Substitutions in an antibody Fv against a tRNA-modifying enzyme

The target is tRNA 5-methylaminomethyl-2-thiouridine synthase from Bradyrhizobium, or possibly one domain of it: MHIYQFHIAGLRPFHDREGMELPDAETAWAEALRLVRDIEGSLQPGESWSLDVVEDGTTIFRISLATEDLRIRRGSGPATTMTRSKTL

The starting Fv, with its heavy chain (HC) and light chain (LC) each numbered sequentially, is: VH: QVQLVQSGAEVKKPGASVKVSCKASGYLDKMEAIHWVRQAPGQGLEWMGYIFVLINRLSYHQNFKDRVTMTRDTSISTAYMELSRLRSDDTAVYYCARQVLGDDEENGMDIWGQGTTVTVSS VL: DIVMSQSPSSLSASVGDRVTITCKSSQSIYDSYEGENVLAWYQQKPGKSPKLLIYWASNRASGVPDRFSGSGSGTDFTLTISSLQPEDFATYYCQQLLGGYTFGQGTKLEIK

The two are predicted to dock like this:
Amino acid sequence: MHIYQFHIAGLRPFHDREGMELPDAETAWAEALRLVRDIEGSLQPGESWSLDVVEDGTTIFRISLATEDLRIRRGSGPATTMTRSKTL
Amino acid sequence: QVQLVQSGAEVKKPGASVKVSCKASGYLDKMEAIHWVRQAPGQGLEWMGYIFVLINRLSYHQNFKDRVTMTRDTSISTAYMELSRLRSDDTAVYYCARQVLGDDEENGMDIWGQGTTVTVSS
Amino acid sequence: DIVMSQSPSSLSASVGDRVTITCKSSQSIYDSYEGENVLAWYQQKPGKSPKLLIYWASNRASGVPDRFSGSGSGTDFTLTISSLQPEDFATYYCQQLLGGYTFGQGTKLEIK
């Protein structure tokens, strides 16, 4: 058993302070893939993110996804600067 | 603007179960955890656990882990807490509370439900 | 569990007084990633739900008057009310959110 943390970077970042106990890295990878499917459902054109899987303080996997909205020509810095919102 | 509205008061006998609902008036983001906290009469606040959908995480305090089940139905923006094998010392007001777990947010339970009084008596 | 100990358990004060409530954790609640101590303060009036006052040990939540301030680090934290108002008579709780989310036992602030 090891402590696995799932850190998300991008428009909606999340630092996984607590982590979760899982038996091995194969199980952690399966959890990472399930998380990817959940995030994919809410992804908008032009957004990007990454997911780091950390085992006992060491990053062991990284999944990165980048999208471009080619309908809009981007000439400025990233629109992906994080903005938290309080939803109703 | 976001409100958490809980189900009404419950009176139960020892050994029964209670299921309290907590409905958000707006859309609950996957980044939002729903915590459950209880308060016995004249006593302080006692954390029971949380549910967090984004990471598919349930976290229960050890005092409740064998008697509590926390669930969430995102289609109706509702969280549930079920406590089984009730005892008289489970008599308390049960609160749900939201915490936004994303970075750069207020790190605390910033929105609370109105509380649900559960009375366990023979 | 990280134990949170508040002091005093109760106190009496007058409108206009400066009030200090302390909270001590059984171990450090500093989060090195955030660079912050993961401590919140809540106010609760009789028959009402708790209200968040302070997060990250020293940051006021939205809508909280500036007479409320938090300070401290590691294991020793304080909540200060600089000039007590009639609406501030309540019970105050600290909470650590590093893991296990334990509350202090509460401090009842009464009118003298």
């Amino acid at each position: 058993m090891h402590i696995y943390q799932f850190h998300i970077a991008g428009l909606r970042p999340f630092h996984d302070r607590e982590g979760m106990e899982l038996p091995d890295a194969e199980t952690a990878w399966a959890e990472a893939l399930r998380l990817v499917r959940d995030i994919e459902g809410s992804l908008q054109p032009g957004e990007s993110w990454s997911l780091d899987v950390v085992e006992d303080g060491t990053t062991i996997f990284r999944i990165s996804l980048a999208t471009e909205d080619l309908r809009i020509r981007r000439g400025s810095g990233p629109a992906t600067t994080m903005t938290r919102s309080k939803t109703l | 603007q976001v409100q958490l509205v809980q189900s009404g008061a419950e009176v139960k006998k020892p050994g029964a179960s209670v299921k309290v609902s907590c409905k958000a008036s707006g859309y609950l983001d996957k980044m939002e955890a729903i915590h459950w906290v209880r308060q016995a009469p004249g006593q302080g606040l006692e954390w029971m656990g949380y549910i967090f959908v984004l990471i598919n995480r349930l976290s229960y305090h050890q005092n409740f882990k064998d008697r509590v089940t926390m669930t969430r139905d995102t289609s109706i923006s509702t969280a549930y807490m079920e406590l089984s094998r009730l005892r008289s010392d489970d008599t308390a007001v049960y609160y749900c509370a939201r915490q936004v777990l994303g970075d750069d947010e207020e790190n605390g339970m910033d929105i609370w439900g109105q509380g649900t009084t559960v009375t366990v008596s023979s | 569990d990280i134990v949170m100990s508040q002091s005093p358990s109760s106190l009496s004060a007058s409108v206009g007084d400066r009030v200090t409530i302390t909270c001590k954790s059984s171990q450090s609640i500093y989060d090195s990633y955030e660079g912050e101590n993961v401590l919140a303060w809540y106010q609760q009036k009789p028959g009402k739900s708790p209200k968040l006052l302070i997060y990250w040990a020293s940051n006021r939540a939205s809508g909280v008057p500036d007479r409320f301030s938090g300070s401290g680090s590691g294991t020793d934290f304080t909540l200060t009310i600089s000039s007590l108002q009639p609406e501030d008579f309540a019970t105050y709780y600290c909470q650590q959110l590093l893991g296990g989310y334990t509350f202090g036992q509460g401090t009842k602030l009464e009118i003298k």

Every structure and binding effect described here is a computational prediction rather than a measurement.

The first design carries HC D104G, at a CDR-H3 aspartate with no steady target contact. Predicted binding is about the same. Glycine makes no steady contact either, so the side chain seems dispensable, and the starting Fv remains the current lead.

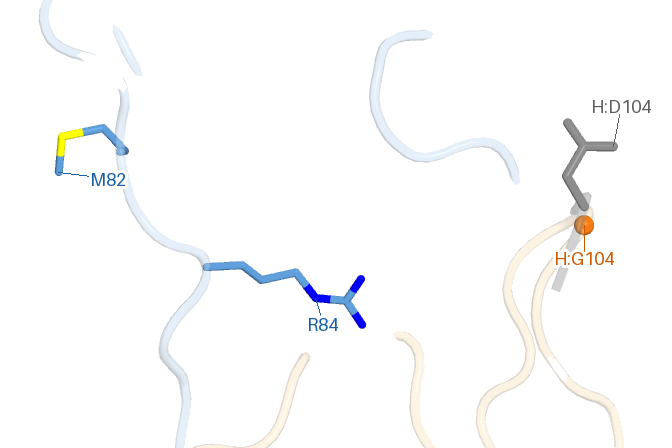
HC D104G is shown with the old side chain in gray, the new residue in orange, and target Met82 and Arg84 in blue. These views use one predicted model apiece and draw its polar contacts as dashes; the discussion ignores those that don't recur across predictions.

HC G102K replaces a CDR-H3 glycine that grazes target Pro13. Computed binding goes up, and this design becomes the current lead. The lysine packs against Pro13, the pose shifts, and HC Asn56 gains a hydrogen bond to target Asp38. Either contact may contribute.

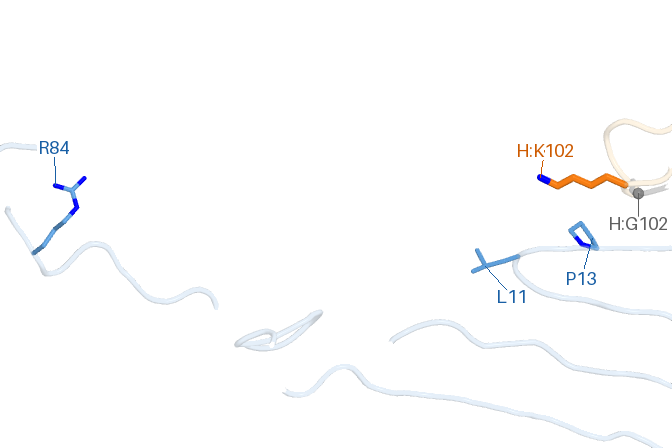
HC G102K is shown with target Leu11, Pro13 and Arg84.

HC I55R changes a CDR-H2 isoleucine that rests against target Phe14 and Leu35. Predicted binding is far weaker. No reliable pose emerges, but a charged group probably suits these two nonpolar side chains poorly.

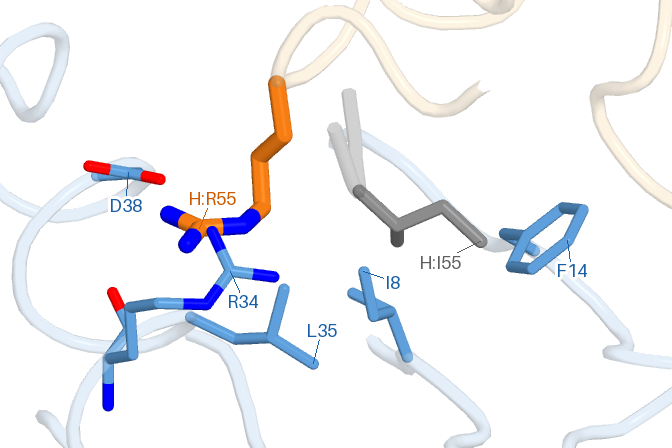
HC I55R is laid onto the earlier design's pose, beside target Phe14, Arg34, Leu35 and Asp38.

HC I55E puts the opposite charge against the same target pair. This design is also predicted to bind far worse, and its placement is uncertain. Since both charges are costly, the patch most likely needs a hydrophobic partner.

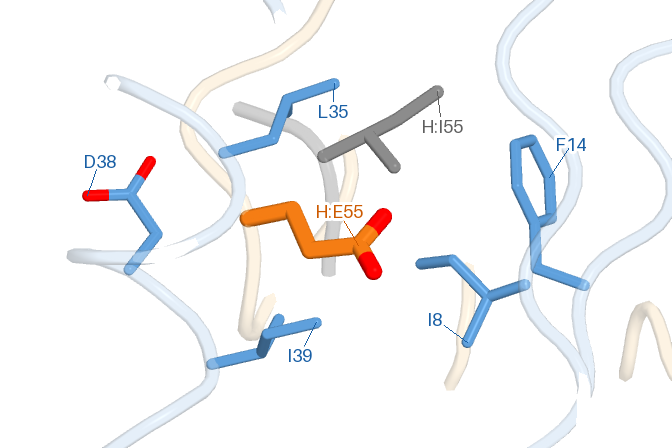
HC I55E appears with target Ile8, Phe14, Leu35 and Ile39.

HC R57H replaces a CDR-H2 arginine that forms a salt bridge with target Asp16 and lies against Gly19. The modelled interaction gets much weaker, with no dependable pose. Histidine is shorter and mostly neutral, so it presumably cannot maintain the ion pair.

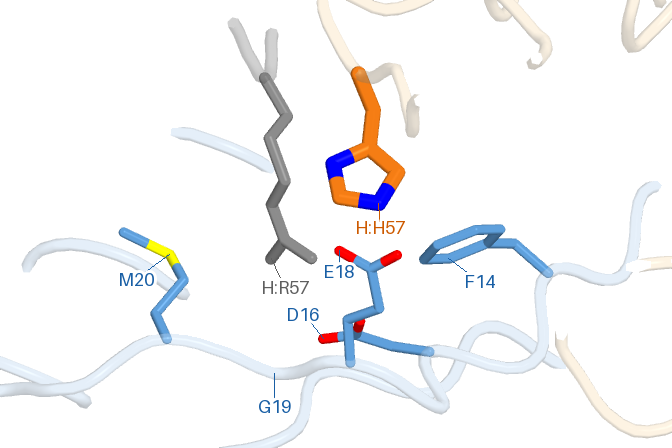
HC R57H is drawn with target Asp16, Glu18, Gly19 and Met20.

LC Y101N alters a CDR-L3 tyrosine that both packs against target Glu18 and hydrogen-bonds to it. Computed binding goes down. The new contacts are uncertain, but asparagine, although able to form hydrogen bonds, may lack the reach and broad surface of the ring.

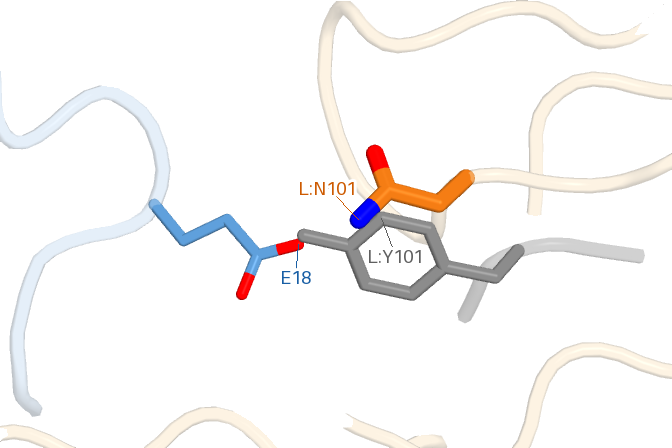
LC Y101N is shown beside target Glu18.

HC L101V shortens a CDR-H3 leucine that leans on target Phe14. The design is expected to be a weaker binder, and it cannot be placed with confidence. Valine is still hydrophobic, which suggests that length or shape also matters in meeting the aromatic ring.

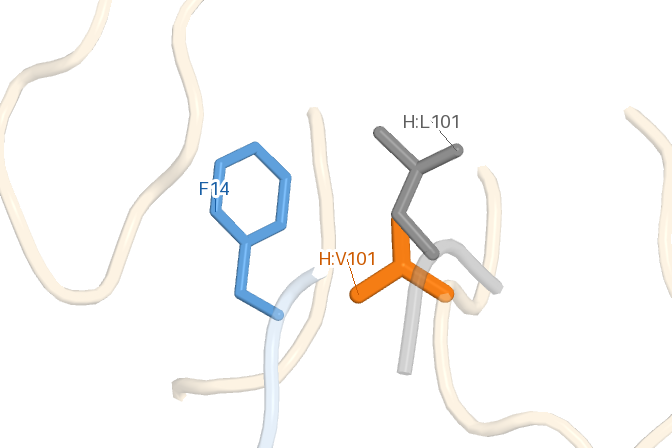
HC L101V is shown beside target Phe14.

HC M31V changes a CDR-H1 methionine that, in the current lead, lies along target Arg12. Predicted binding is weaker, and the pose is unresolved. A short, branched valine may be unable to follow the target surface as flexible methionine does.

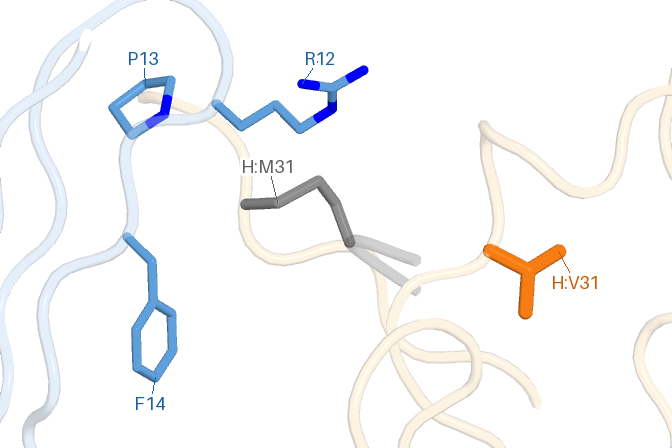
HC M31V is laid onto the earlier design's pose, with target Arg12, Pro13 and Phe14.

HC D103M replaces a CDR-H3 aspartate that packs against target Pro13 and shares a backbone-to-backbone hydrogen bond with it. Computed binding goes down sharply, leaving no trustworthy pose. Methionine could make the same backbone bond, so that contact does not explain the loss. The small, polar aspartate may help shape the loop.

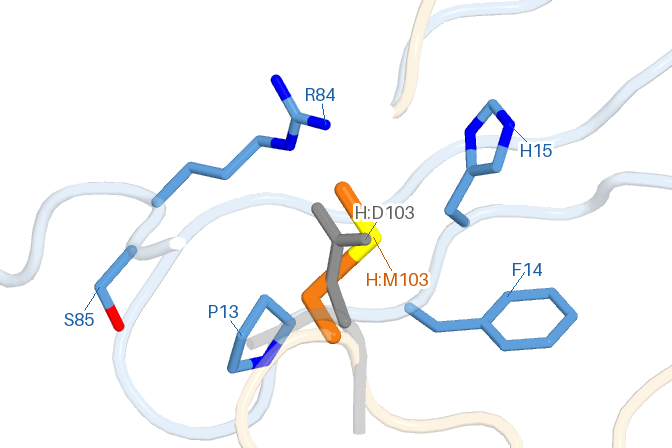
HC D103M appears with target Pro13, Phe14 and His15.

HC L101Y/D103P changes both the leucine on target Phe14 and the aspartate on target Pro13. The design is predicted to bind far worse, and its geometry is uncertain. Tyrosine may crowd Phe14, while proline restricts the backbone and removes its amide hydrogen, but the two effects cannot be separated.

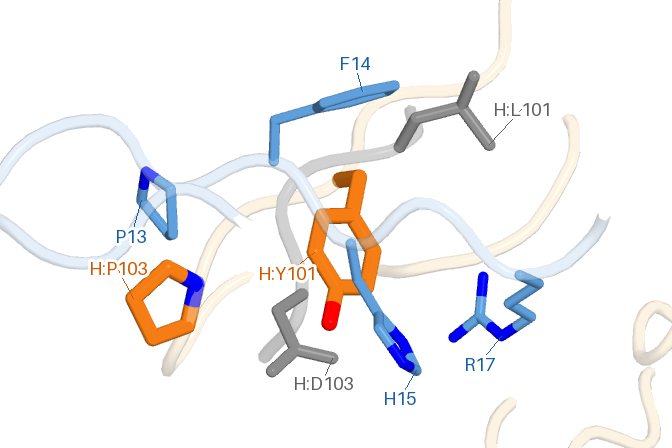
HC L101Y/D103P is drawn with target Pro13, Phe14, His15 and Arg17.

HC Y50H/D103Q replaces a CDR-H2 tyrosine that hydrogen-bonds to target Glu18, along with the same aspartate on Pro13. The modelled interaction gets weaker, again without a well-defined pose. Histidine may fall short of Glu18, or glutamine may disturb the loop; either or both could be responsible.

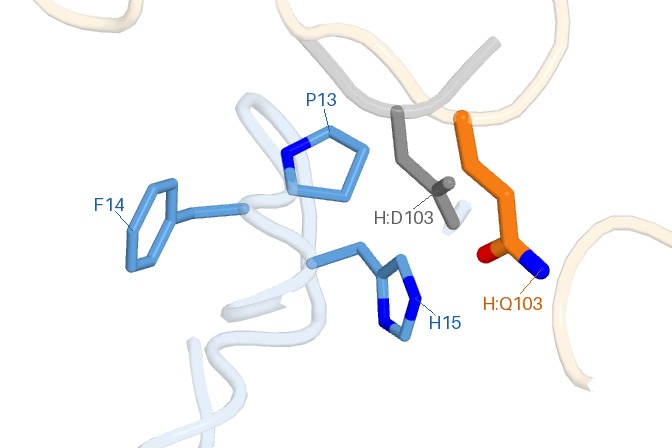
HC D103Q is shown with target Pro13, Phe14 and His15.

HC I55L/D104N makes two conservative substitutions, at the isoleucine on target Phe14 and Leu35 and at an aspartate that now brushes target Pro13. Predicted binding is weaker. The leucine keeps both packing partners and adds a hydrogen bond from its backbone to target Arg34, while the asparagine makes no steady contact. HC Arg57 gains a hydrogen bond to the backbone of target Gly19. However, HC Asn56 loses its bond to target Asp38, HC Lys102 its packing against target Pro13, and HC Glu106 its salt bridge with target Arg17. These losses elsewhere may outweigh the gains, though neither substitution can be singled out.

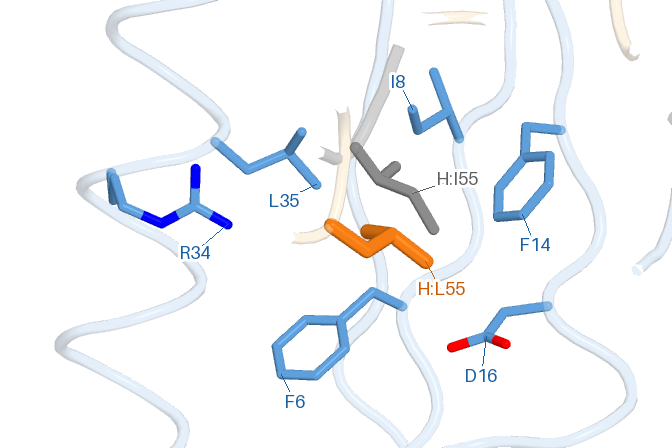
HC I55L appears with target Phe14, Arg34 and Leu35.

LC E34D shortens a CDR-L1 glutamate in marginal contact with target His15. Computed binding goes down. The aspartate forms a salt bridge with target Arg17, but HC Asn56 loses its hydrogen bond to target Asp38. This exchange does not clearly explain the result, and it shows that an added ion pair need not improve a design.

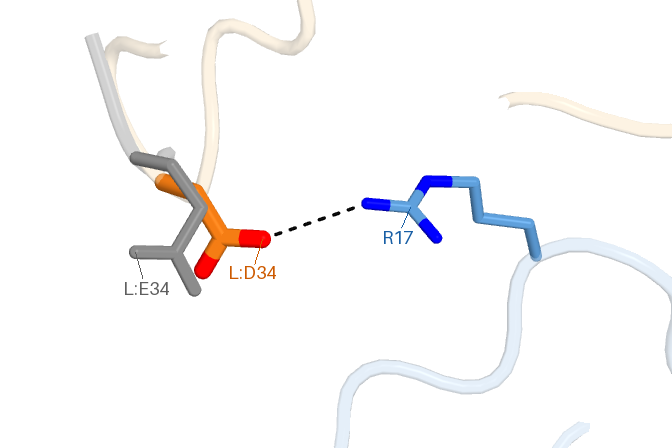
LC E34D is shown beside target Arg17, with the old binder laid onto the new pose.

HC F52L/K102G replaces a CDR-H2 phenylalanine that sits against target Phe14 and returns the lysine on target Pro13 to glycine. The design is predicted to bind better and becomes the current lead. The leucine keeps the Phe14 contact, while the glycine only skims Pro13. In a shifted pose, HC Ile55 reaches target Ile8 and HC Arg57 reaches target Met20, although hydrogen bonds from HC Tyr50, Asn56 and Asp103 are lost. Because this design differs from the starting Fv only by HC F52L, the leucine accounts for its advantage over the start. The smaller side chain may let CDR-H2 settle more snugly on the nonpolar surface.

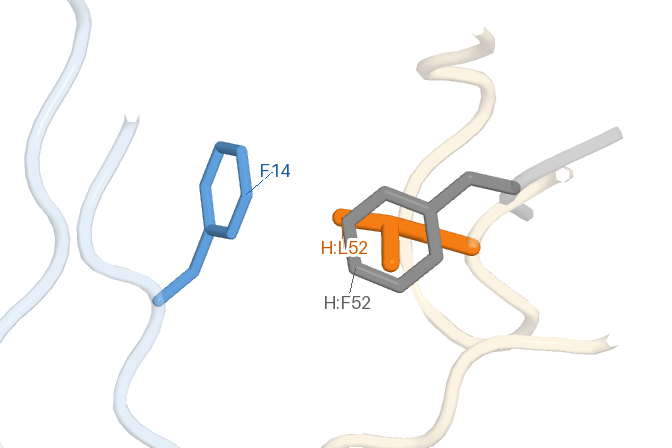
HC F52L is shown beside target Phe14.

HC Y50R/R57W changes two CDR-H2 residues. The tyrosine now hardly contacts target Glu18, whereas the arginine packs against target Phe14 and Met20, pairs with Asp16 and hydrogen-bonds to the Gly19 backbone. The design is expected to be a weaker binder. HC Arg50 stays at the fringe of Glu18. HC Trp57 spreads over target Phe6, Phe14, Asp16, Met20 and Leu35 and hydrogen-bonds to Glu31, and LC Glu34 gains a salt bridge with target Arg17. Broader packing may not repay the lost Asp16 ion pair, in keeping with HC R57H, but the new charge at HC position 50 could also be costly.

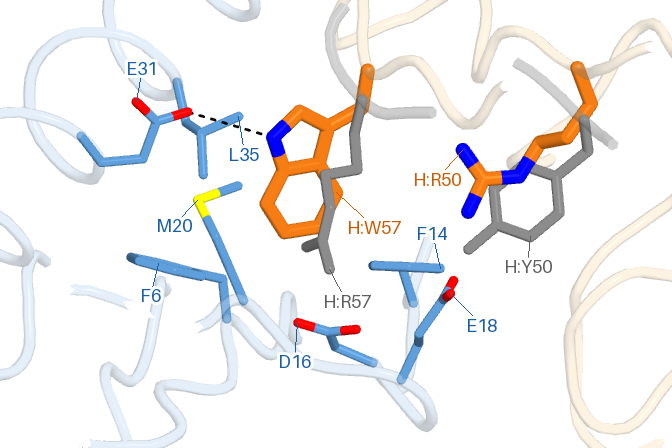
HC Y50R/R57W is drawn with target Phe14, Asp16, Glu18, Met20 and Glu31.

HC Q99E places a negative charge at a CDR-H3 glutamine that has no steady target contact. Predicted binding is far stronger, and this design becomes the current lead. The glutamate forms a salt bridge with target Arg17, and the pose shifts. HC Tyr50 regains its hydrogen bond to target Glu18, HC Leu101 bonds backbone to backbone with target His15, and HC Asp103 packs against target Pro13. Meanwhile, HC Met31 leaves target Arg12, HC Ile55 leaves target Ile8, and LC Asp31 gives up its salt bridge with Arg17. Glutamate and glutamine are nearly the same size, so charge is the likely cause, perhaps by giving Arg17 a better-placed partner.

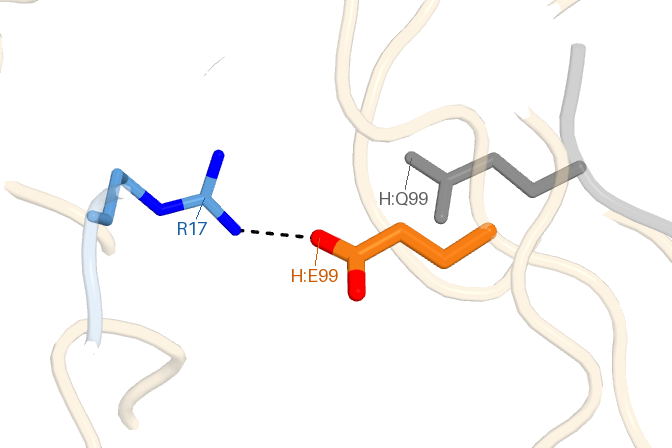
HC Q99E is shown beside target Arg17.

LC D31Y replaces a CDR-L1 aspartate that still packs against target Arg17. The modelled interaction gets weaker. Tyrosine keeps that contact, but LC Tyr33 loses its packing against target His15, LC Glu34 its packing against Arg17, and HC Asp103 a hydrogen bond to His15. The bulky ring probably displaces its neighbors.

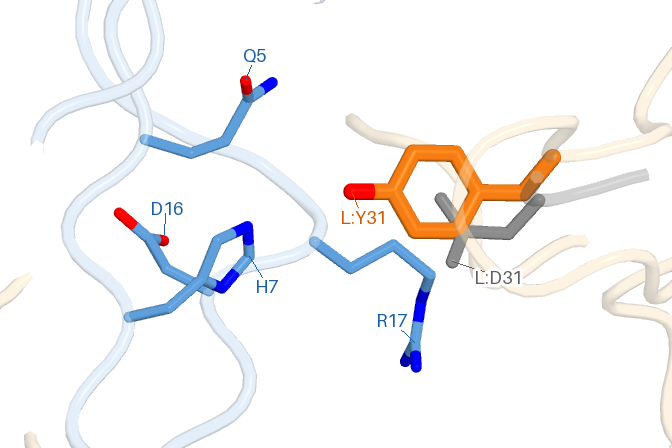
LC D31Y appears with target Gln5, His7, Asp16 and Arg17.

The best design overall carries HC F52L/Q99E and is predicted to bind far better than the starting Fv, with a confidently modelled interface: VH: QVQLVQSGAEVKKPGASVKVSCKASGYLDKMEAIHWVRQAPGQGLEWMGYILVLINRLSYHQNFKDRVTMTRDTSISTAYMELSRLRSDDTAVYYCAREVLGDDEENGMDIWGQGTTVTVSS VL: DIVMSQSPSSLSASVGDRVTITCKSSQSIYDSYEGENVLAWYQQKPGKSPKLLIYWASNRASGVPDRFSGSGSGTDFTLTISSLQPEDFATYYCQQLLGGYTFGQGTKLEIK

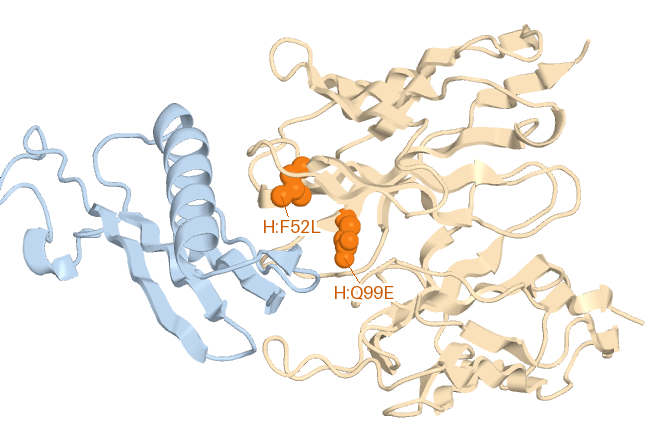
The whole complex shows the target in pale blue, the Fv in pale orange and the HC F52L/Q99E side chains as orange spheres.

The predictions favor a binder that grips the target loop from Arg12 to Gly19 with both nonpolar and charged groups. Target Phe14 is best met by hydrophobic side chains of suitable shape: HC Met31, Leu52, Ile55 and Leu101. The loop's charged residues favor complementary partners, with HC Arg57 on target Asp16, HC Glu99 and LC Glu34 on target Arg17, and hydrogen bonds from HC Tyr50 and Ser59 to target Glu18. Around these, the predictions favor keeping HC Asp103 against target Pro13 and His15, and LC Asp31 and Tyr101 against Arg17.

They disfavor either charge at HC 55, valine at HC 31 or 101, histidine at HC 57, methionine at HC 103, shorter side chains at LC 34 or 101, and a bulky ring at LC 31. Added contacts alone do not ensure stronger predicted binding, so each substitution is best judged by its effect across the whole interface.